Shaping a nanobody against a bacterial cytochrome c

The nanobody covers a mostly helical surface of cytochrome c from Hyphomicrobiales, where stretches far apart in sequence lie side by side. All structures and binding outcomes described here come from computation, not experiment.

Target sequence: MRRFLLSLSTLAIIAGVAHAGPVEDREALMKERGRLMGELGKMAKGEVAFDAAATLAALQTLQANAEKGLDVDGLWPAGSQGDTEASPKIWEDNAGFKAESEKYKSVVDAAVASAPADVAGLQAAMGSMGQECAACHQTYRVKK

Starting nanobody: EVQLVESGGGLVQAGGSLRLSCVASGITVDDSFLAWYRQPPGNERDWVATILGTYIDYADSVKGRFTVSRDNAKNTLYLQMNSLEPEDTATYYCWDFWNFIWGQGTLVTVSS

Predicted complex (target, then binder):
């Protein structure tokens, strides 16, 4: 008697690397900025003791984040507005949006170069960056 | 709930002075990241001044004429405006960078 053993072939599901689309990528960059500004803000407010090494590390992470943000075409491709907080002005004035992104990068670069050594230095760096955050959001963000 | 309430606007002649107030609730002005903006009639909001701790900065157009200060006991941000010009006519807003909150604004009219 030949017993036919049906072996269940294990279907190897190749889990392809699921990567985020442009909307998820730019939202992740903005969430990271908000978190890092909040972290620095706790030191600037005196809720957490000032730490020069932690300050510089957070500023350098913001700098890398700002560098990634310069890929406007990759993060904000035409047709990617959807139902998000992105203003249509980003695409209507794409050159202006790119210029604001470069200005923000420049301000963050200066903050890193200042290497804040005390709370007053941190507050000055945050003032400059925060002004650029507000300027960009006033023009290119709608609150849902 | 965070609220900012501006007051002190009004009609003033060129060369005059005015002090605006921004009374805060739900935050403490001493450890807040605040600014003054203004919106001239028919125009966009323009940055005027920023304060965070000891950091204070001004737009070039108002530097030397306007002074930001705060009174922590009254939880109030001030804008002292001296040597007012007709070009300073605008609705003035207080802004909180941490909470992304505007006040309702106070109108300043500078007549020639």
């Amino acid at each position: 008697m030949r017993r036919f053993l049906l072996s269940l072939s294990t279907l190897a599901i190749i889990a392809g690397v699921a990567h985020a689309g442009p909307v998820e990528d730019r939202e992740a960059l903005m969430k990271e900025r908000g978190r890092l500004m909040g972290e620095l803000g706790k030191m600037a407010k005196g809720e957490v003791a000032f730490d020069a090494a932690a300050t510089l590390a957070a500023l350098q992470t913001l700098q890398a984040n700002a560098e990634k943000g310069l890929d406007v075409d990759g993060l904000w491709p035409a047709g990617s507005q959807g139902d998000t907080e992105a203003s249509p002005k980003i695409w209507e004035d794409n050159a202006g949006f790119k210029a604001e992104s470069e200005k923000y990068k420049s301000v963050v670069d200066a903050a890193v170069a200042s290497a804040p050594a005390d709370v007053a230095g941190l507050q000055a760096a945050m003032g400059s960056m925060g002004q650029e955050c507000a300027a960009c959001h006033q023009t290119y963000r709608v609150k849902k | 709930e965070v609220q900012l309430v501006e007051s002190g606007g009004g009609l003033v002649q060129a060369g005059g002075s005015l002090r605006l107030s921004c009374v805060a609730s739900g935050i403490t002005v001493d450890d807040s990241f605040l600014a003054w903006y203004r919106q001239p009639p028919g125009n966009e909001r323009d940055w005027v001044a920023t304060i965070l701790g000891t950091y204070i900065d001004y737009a070039d157009s108002v530097k030397g004429r306007f002074t930001v200060s705060r009174d922590n006991a009254k939880n109030t941000l001030y804008l002292q405006m001296n040597s007012l010009e007709p070009e300073d006519t605008a609705t003035y807003y207080c802004w909180d960078f941490w909470n992304f909150i505007w006040g309702q604004g106070t109108l300043v009219t500078v007549s020639s």

Residues are numbered sequentially along each chain, not by an antibody scheme. Each round mutates the incumbent, the best nanobody so far.

Problem: Leu52, in the nanobody's CDR2 loop, rests against the target's Gln123. What does Leu52Tyr do?

Solution: The predicted effect is negative, and leucine stays. The variant has no reliable placement on the target, so the cause is uncertain; the tyrosine hydroxyl may be hard to accommodate here.

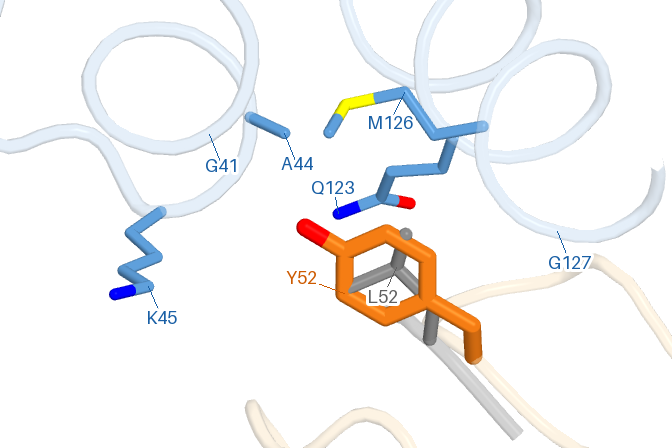
Leu52Tyr, with the old side chain in gray, the new one in orange, and target residues including Ala44, Gln123 and Met126 in blue. These views use one predicted model apiece and draw its polar contacts as dashes; some don't hold up in repeat predictions, and the text doesn't count them.

Problem: Tyr55, also in CDR2, lies across the target's Gln123, Ala124 and Gly127. How does Tyr55Thr fare?

Solution: It is predicted to diminish binding and is dropped. No dependable binding geometry emerges. Alanine and glycine leave a helix face flat, and threonine probably covers it less well than a ring.

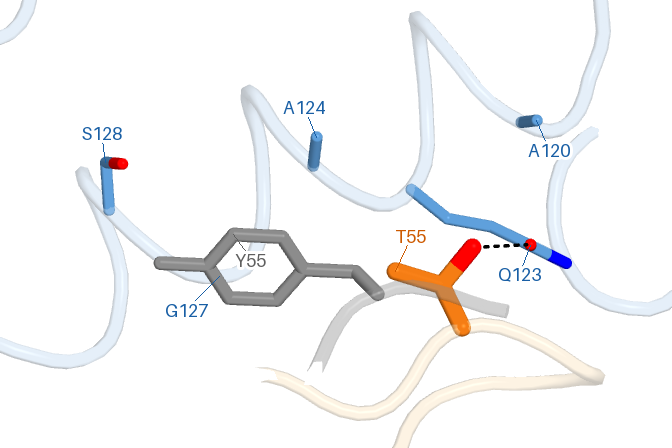
Tyr55Thr beside the target's Gln123, Ala124 and Gly127.

Problem: Phe33 in CDR1 sits on the target's Met126, Gly127 and Gly130. What follows from Phe33Leu?

Solution: Predicted binding is weaker, so the incumbent stands. The complex is not modelled with confidence, but branched leucine may fit over the glycines less snugly than a flat ring.

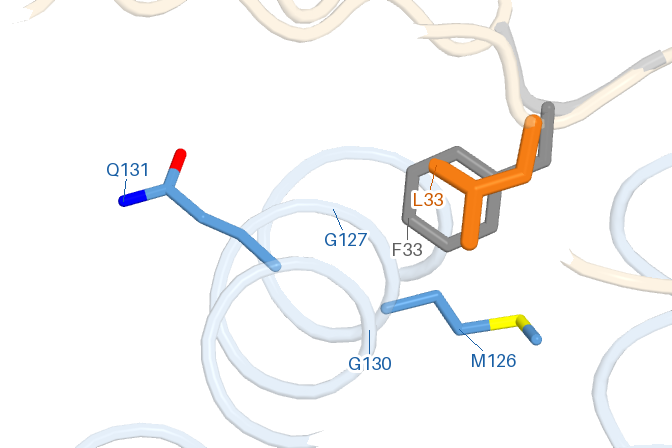
Phe33Leu with the target's Met126, Gly127 and Gly130.

Problem: What happens when Leu52Val shortens the side chain that meets the target's Gln123?

Solution: The variant is predicted to bind more weakly and is set aside. Its position on the target is unsettled. Valine keeps the nonpolar character but plausibly lacks reach.

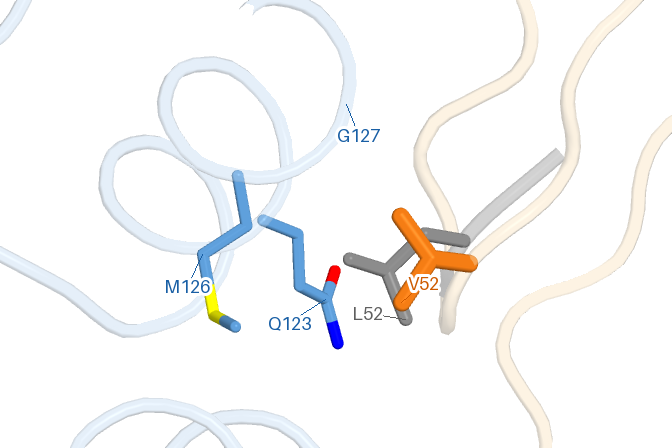
Leu52Val near the target's Gln123, Met126 and Gly127.

Problem: In CDR2, Leu52 touches the target's Gln123, while Asp57 has no lasting contact. What comes of Leu52Phe/Asp57Asn?

Solution: The pair is predicted to boost binding, and both mutations enter the incumbent. Phe52 reaches the target's Ala44 and Met126 as well as Gln123, while Asn57 grazes target Gln131. The binder's Thr50 gains a hydrogen bond to Gln131, and its Arg45 loses a backbone hydrogen bond to target Gln138. The ring may help by bridging helices, though this round cannot separate the mutations.

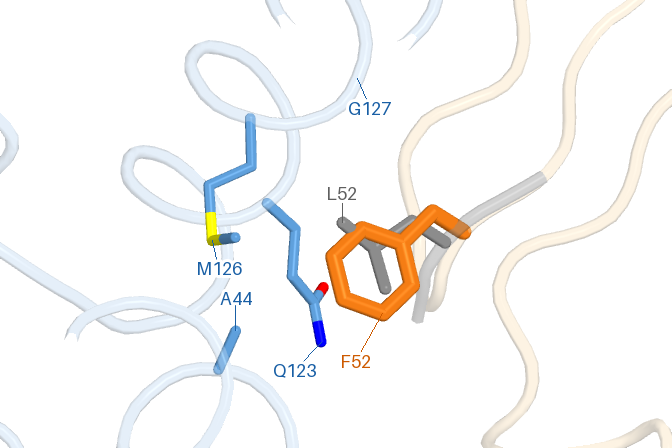
Leu52Phe among the target's Ala44, Gln123 and Met126.

Problem: The binder's Tyr55 covers the target's Gln123, Ala124 and Gly127. What is the effect of Tyr55Trp?

Solution: Predicted binding is stronger, and tryptophan is carried forward. It lies on the target's Ala124, Gly127 and Gln131. Its broader ring system probably suits the shallow surface along these successive helical turns.

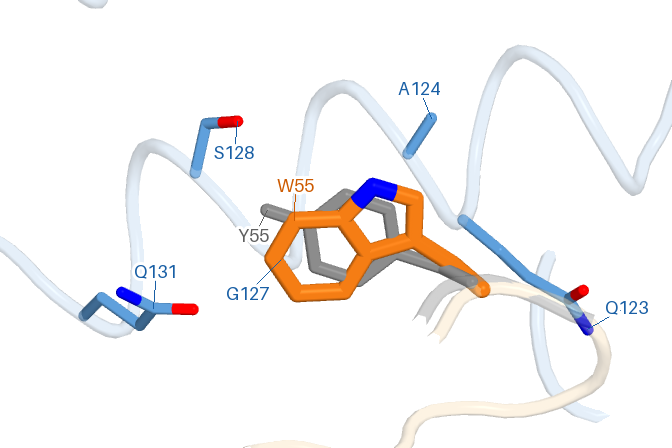
Tyr55Trp alongside the target's Ala124, Gly127 and Gln131.

Problem: The binder's Trp55 now rests on target Ala124, Gly127 and Gln131, and its Asn57 hydrogen-bonds to that same glutamine. How does Trp55Asp/Asn57Asp compare?

Solution: It is predicted to be severely damaging, and neither mutation is kept. No trustworthy arrangement of the complex results. Losing the ring and bringing in carboxylates, which are costly to strip of water, could both contribute.

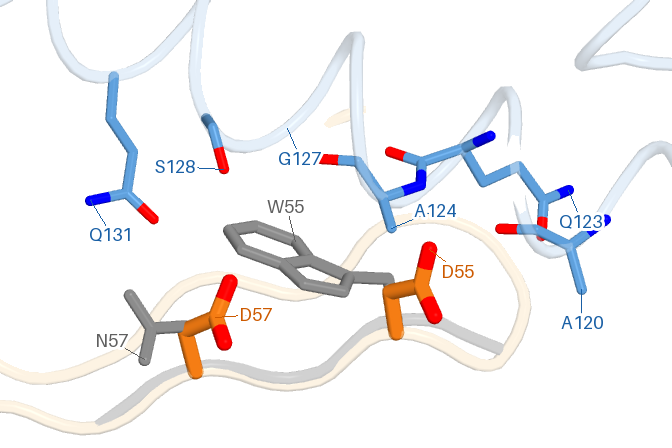
Trp55Asp/Asn57Asp laid onto the earlier design's pose, near the target's Ala124, Gly127 and Gln131.

Problem: The binder's Phe52 spans the target's Ala44, Gln123 and Met126. What does Phe52Ser change?

Solution: The predicted effect is negative, so phenylalanine remains. The nanobody shifts, with Ser52 meeting the target's Lys45. Binder Phe33 leaves target Gly127 and Gly130 and picks up Ala44, while binder Thr50 loses its packing on target Gln131. This suggests that the ring at position 52 helps hold the interface in register.

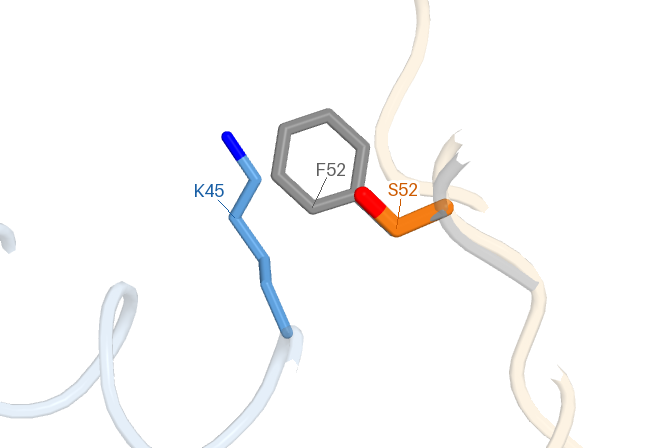
Phe52Ser by the target's Lys45, with the old binder laid onto the new pose.

Problem: Phe100 in CDR3 only brushes the target's His137 and Arg141. What results from Phe100Glu?

Solution: The mutation is predicted to be advantageous and joins the incumbent. Glu100 forms a salt bridge with the target's Arg141, and both touches target Lys143 and makes a backbone hydrogen bond to it. The binder's framework Tyr37 gains a hydrogen bond to target Gln138, although its Thr50 and Trp55 stop packing against target Gln131. An acid likely complements this basic loop better than a loosely placed ring.

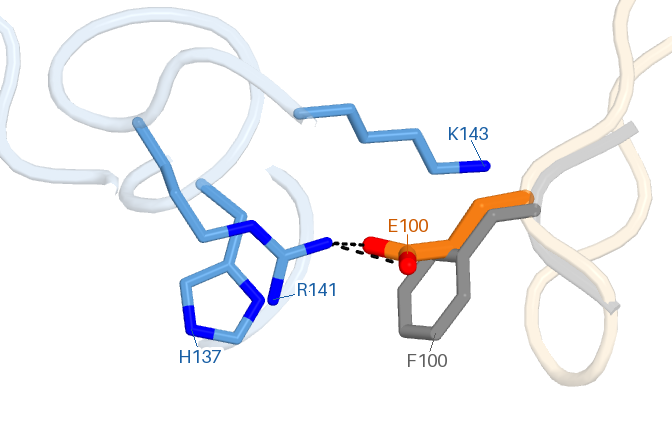
Phe100Glu with the target's His137, Arg141 and Lys143.

Problem: The binder's Glu100 engages the target's Arg141 and Lys143. How does Glu100Ser turn out?

Solution: It is predicted to diminish binding, and glutamate is retained. Serine makes only glancing contact with Lys143, and the salt bridge is gone. Binder Asn57 gains a hydrogen bond to target Gln131, while binder Thr54 loses one to target Gln123. Polarity alone seems insufficient without glutamate's charge and length.

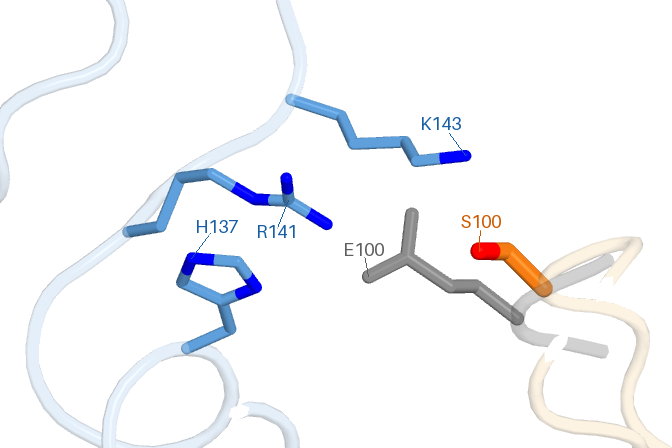
Glu100Ser near the target's Arg141 and Lys143.

Problem: Trp98 in CDR3 leans on the target's Gly41 and Met126. What does Trp98Tyr bring?

Solution: This variant is predicted to bind more weakly and is discarded. Tyr98 contacts the target's Lys45 instead. The smaller ring probably cannot fill the space between the helices as tryptophan does.

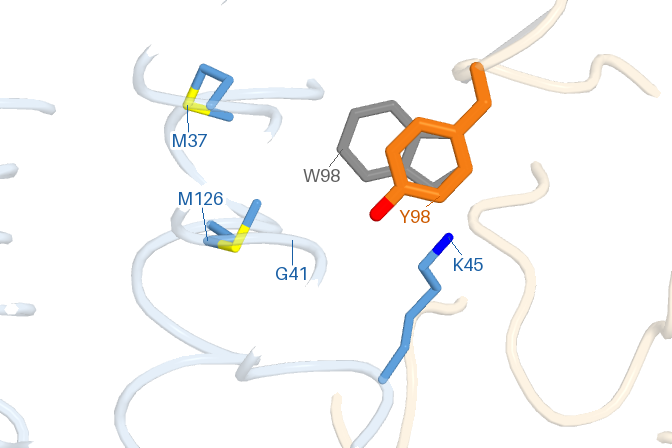
Trp98Tyr among the target's Gly41, Lys45 and Met126.

Problem: Thr50 in CDR2 hydrogen-bonds to the target's Gln131. What happens with Thr50Tyr?

Solution: The predicted effect is positive, making this the new incumbent. Tyr50 packs against Gln131 in place of the hydrogen bond. The binder's Trp55 also settles on that glutamine, and its Asn57 hydrogen-bonds to it. Binder Trp95 takes over from Phe97 on target Ala134, and binder Trp102 leaves target Gln138. The gain may come from enclosing Gln131 more fully.

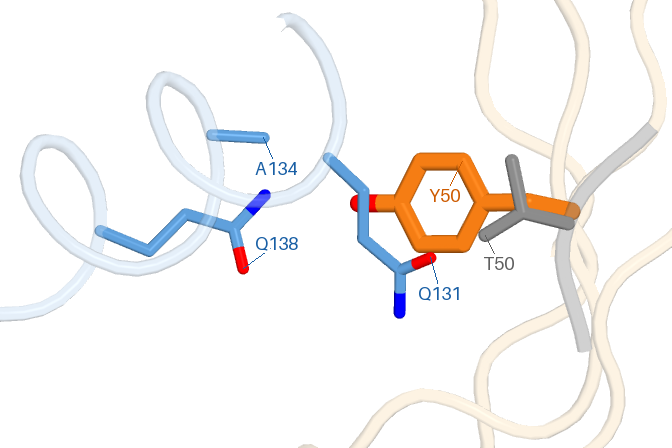
Thr50Tyr beside the target's Gln131, Ala134 and Gln138.

Problem: How does the design respond to Phe52Asn, which puts an amide where a ring contacts the target's Ala44, Gln123 and Met126?

Solution: Predicted binding is much weaker, and Phe52 stays. The variant cannot be placed reliably. A small polar group is presumably a poor partner for the nonpolar alanine and methionine.

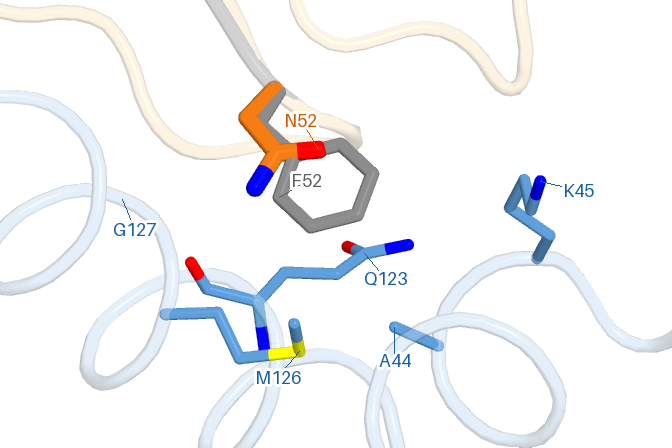
Phe52Asn laid onto the earlier design's pose, with the target's Ala44, Gln123 and Met126.

Problem: The binder's Phe33 lies over the target's Met126, Gly127 and Gly130. What does the added hydroxyl of Phe33Tyr do?

Solution: It is predicted to be tolerated, with binding about unchanged, so the incumbent keeps phenylalanine. Tyr33 still covers both glycines and hydrogen-bonds to the target backbone at Gly127 and Gln131, but no longer rests on Met126. Binder Phe52 gains contact with target Lys45, while binder Trp55 loses contact with Gln131. The new bonds may simply offset lost packing and the cost of burying a hydroxyl.

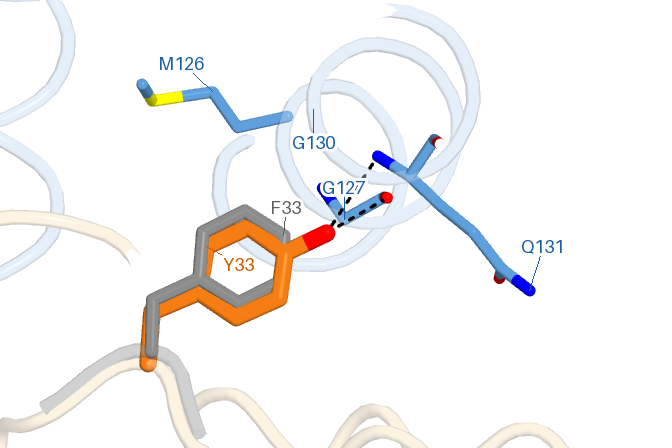
Phe33Tyr with the target's Gly127, Gly130 and Gln131.

Problem: Asp31 in CDR1 touches the target's Lys45, and Phe52 in CDR2 sits against target Ala44, Gln123 and Met126. What follows from Asp31Asn/Phe52Glu?

Solution: The pair is predicted to diminish binding sharply and is not adopted. No convincing complex emerges. Placing a charge on a largely nonpolar patch is a likely cost, and removing an acid beside Lys45 may be another, but their shares are unknown.

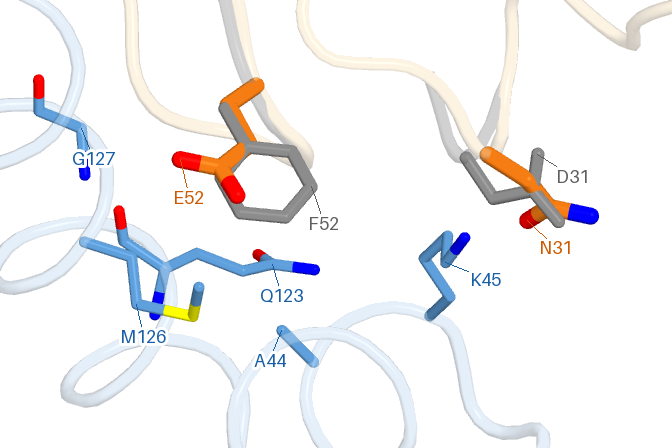
Asp31Asn/Phe52Glu laid onto the earlier design's pose, near the target's Ala44, Lys45 and Met126.

Problem: The binder's Tyr50 meets target Gln131, and its Trp98 now covers target Met37, Gly38, Gly41 and Met126. How does Tyr50Leu/Trp98Thr fare?

Solution: The predicted effect is strongly negative, and both aromatics are retained. The variant's binding geometry is uncertain. Removing these rings probably leaves gaps in separate parts of the interface, though neither mutation can be blamed alone.

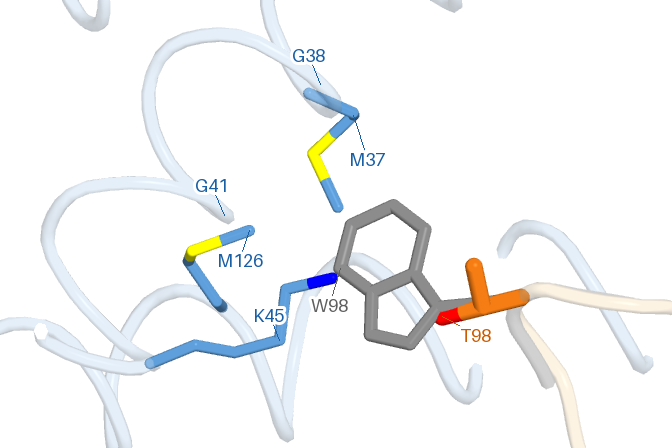
Trp98Thr laid onto the earlier design's pose, with the target's Met37, Gly38, Gly41 and Met126.

Problem: What is the effect of Tyr50Gln, which replaces a ring lying against the target's Gln131?

Solution: The variant is predicted to bind far more weakly, so Tyr50 remains. Gln50 still touches Gln131, but binder Trp55 trades that residue for target Gln123, and binder Trp102 regains target Gln138. A rigid ring may support its neighbours better, yet these modest contact changes do not explain so large a loss.

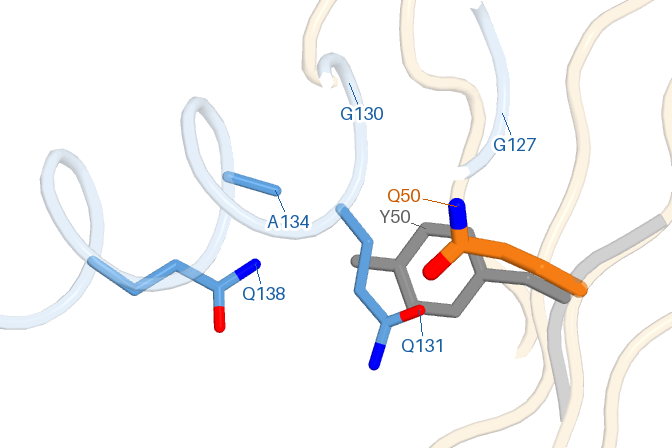
Tyr50Gln near the target's Gln131, Ala134 and Gln138.

Problem: Phe97 in CDR3 presses on the target's Met37 and Gly130. What comes of Phe97Arg?

Solution: It is predicted to be highly damaging, and the incumbent is unchanged. Arg97 hydrogen-bonds to the backbone of Gly130, but the ring's packing is gone. Binder Trp98 also loses target Met37 and Gly38, and binder Asp31 loses target Lys45. A hydrogen bond probably cannot repay the cost of a charge in these nonpolar surroundings.

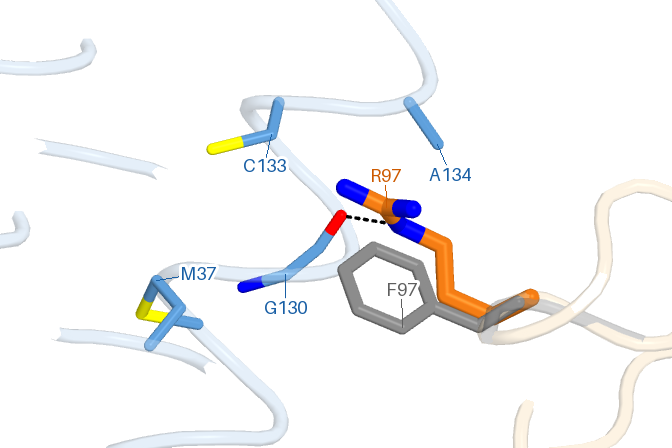
Phe97Arg among the target's Met37, Gly130, Cys133 and Ala134.

The best design overall carries Thr50Tyr/Leu52Phe/Tyr55Trp/Asp57Asn/Phe100Glu and is predicted to bind far more tightly than the starting nanobody.

Final sequence: EVQLVESGGGLVQAGGSLRLSCVASGITVDDSFLAWYRQPPGNERDWVAYIFGTWINYADSVKGRFTVSRDNAKNTLYLQMNSLEPEDTATYYCWDFWNEIWGQGTLVTVSS

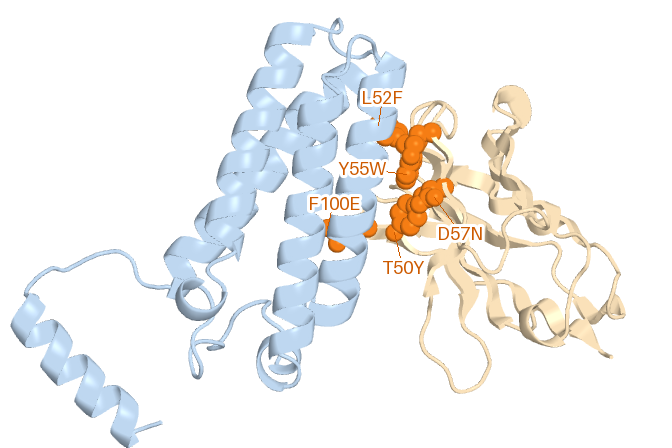
The whole final complex, with the target in pale blue, the binder in pale orange, and side chains that differ from the start as orange spheres.

Against this target, the predictions favor aromatic rings laid over helices rich in glycine, alanine and methionine. In the binder, Phe52 bridges target Ala44, Gln123 and Met126, while binder Phe97 and Trp98 cover the area around target Met37, Gly41 and Gly130. Binder position 33 accepts phenylalanine or tyrosine over the glycines. Elsewhere the choice of ring matters: tyrosine falls short of phenylalanine at position 52, and of tryptophan at 55 and 98.

The predictions also favor surrounding the target's Gln131 with the binder's Tyr50 and Trp55. Binder Asn57 adds a hydrogen bond there, though its own contribution is never isolated. At the target loop bearing Arg141 and Lys143, glutamate is preferred at binder position 100. The changes to avoid are trimming that acid to a short neutral side chain, and replacing the central rings with smaller aliphatic, polar or charged residues.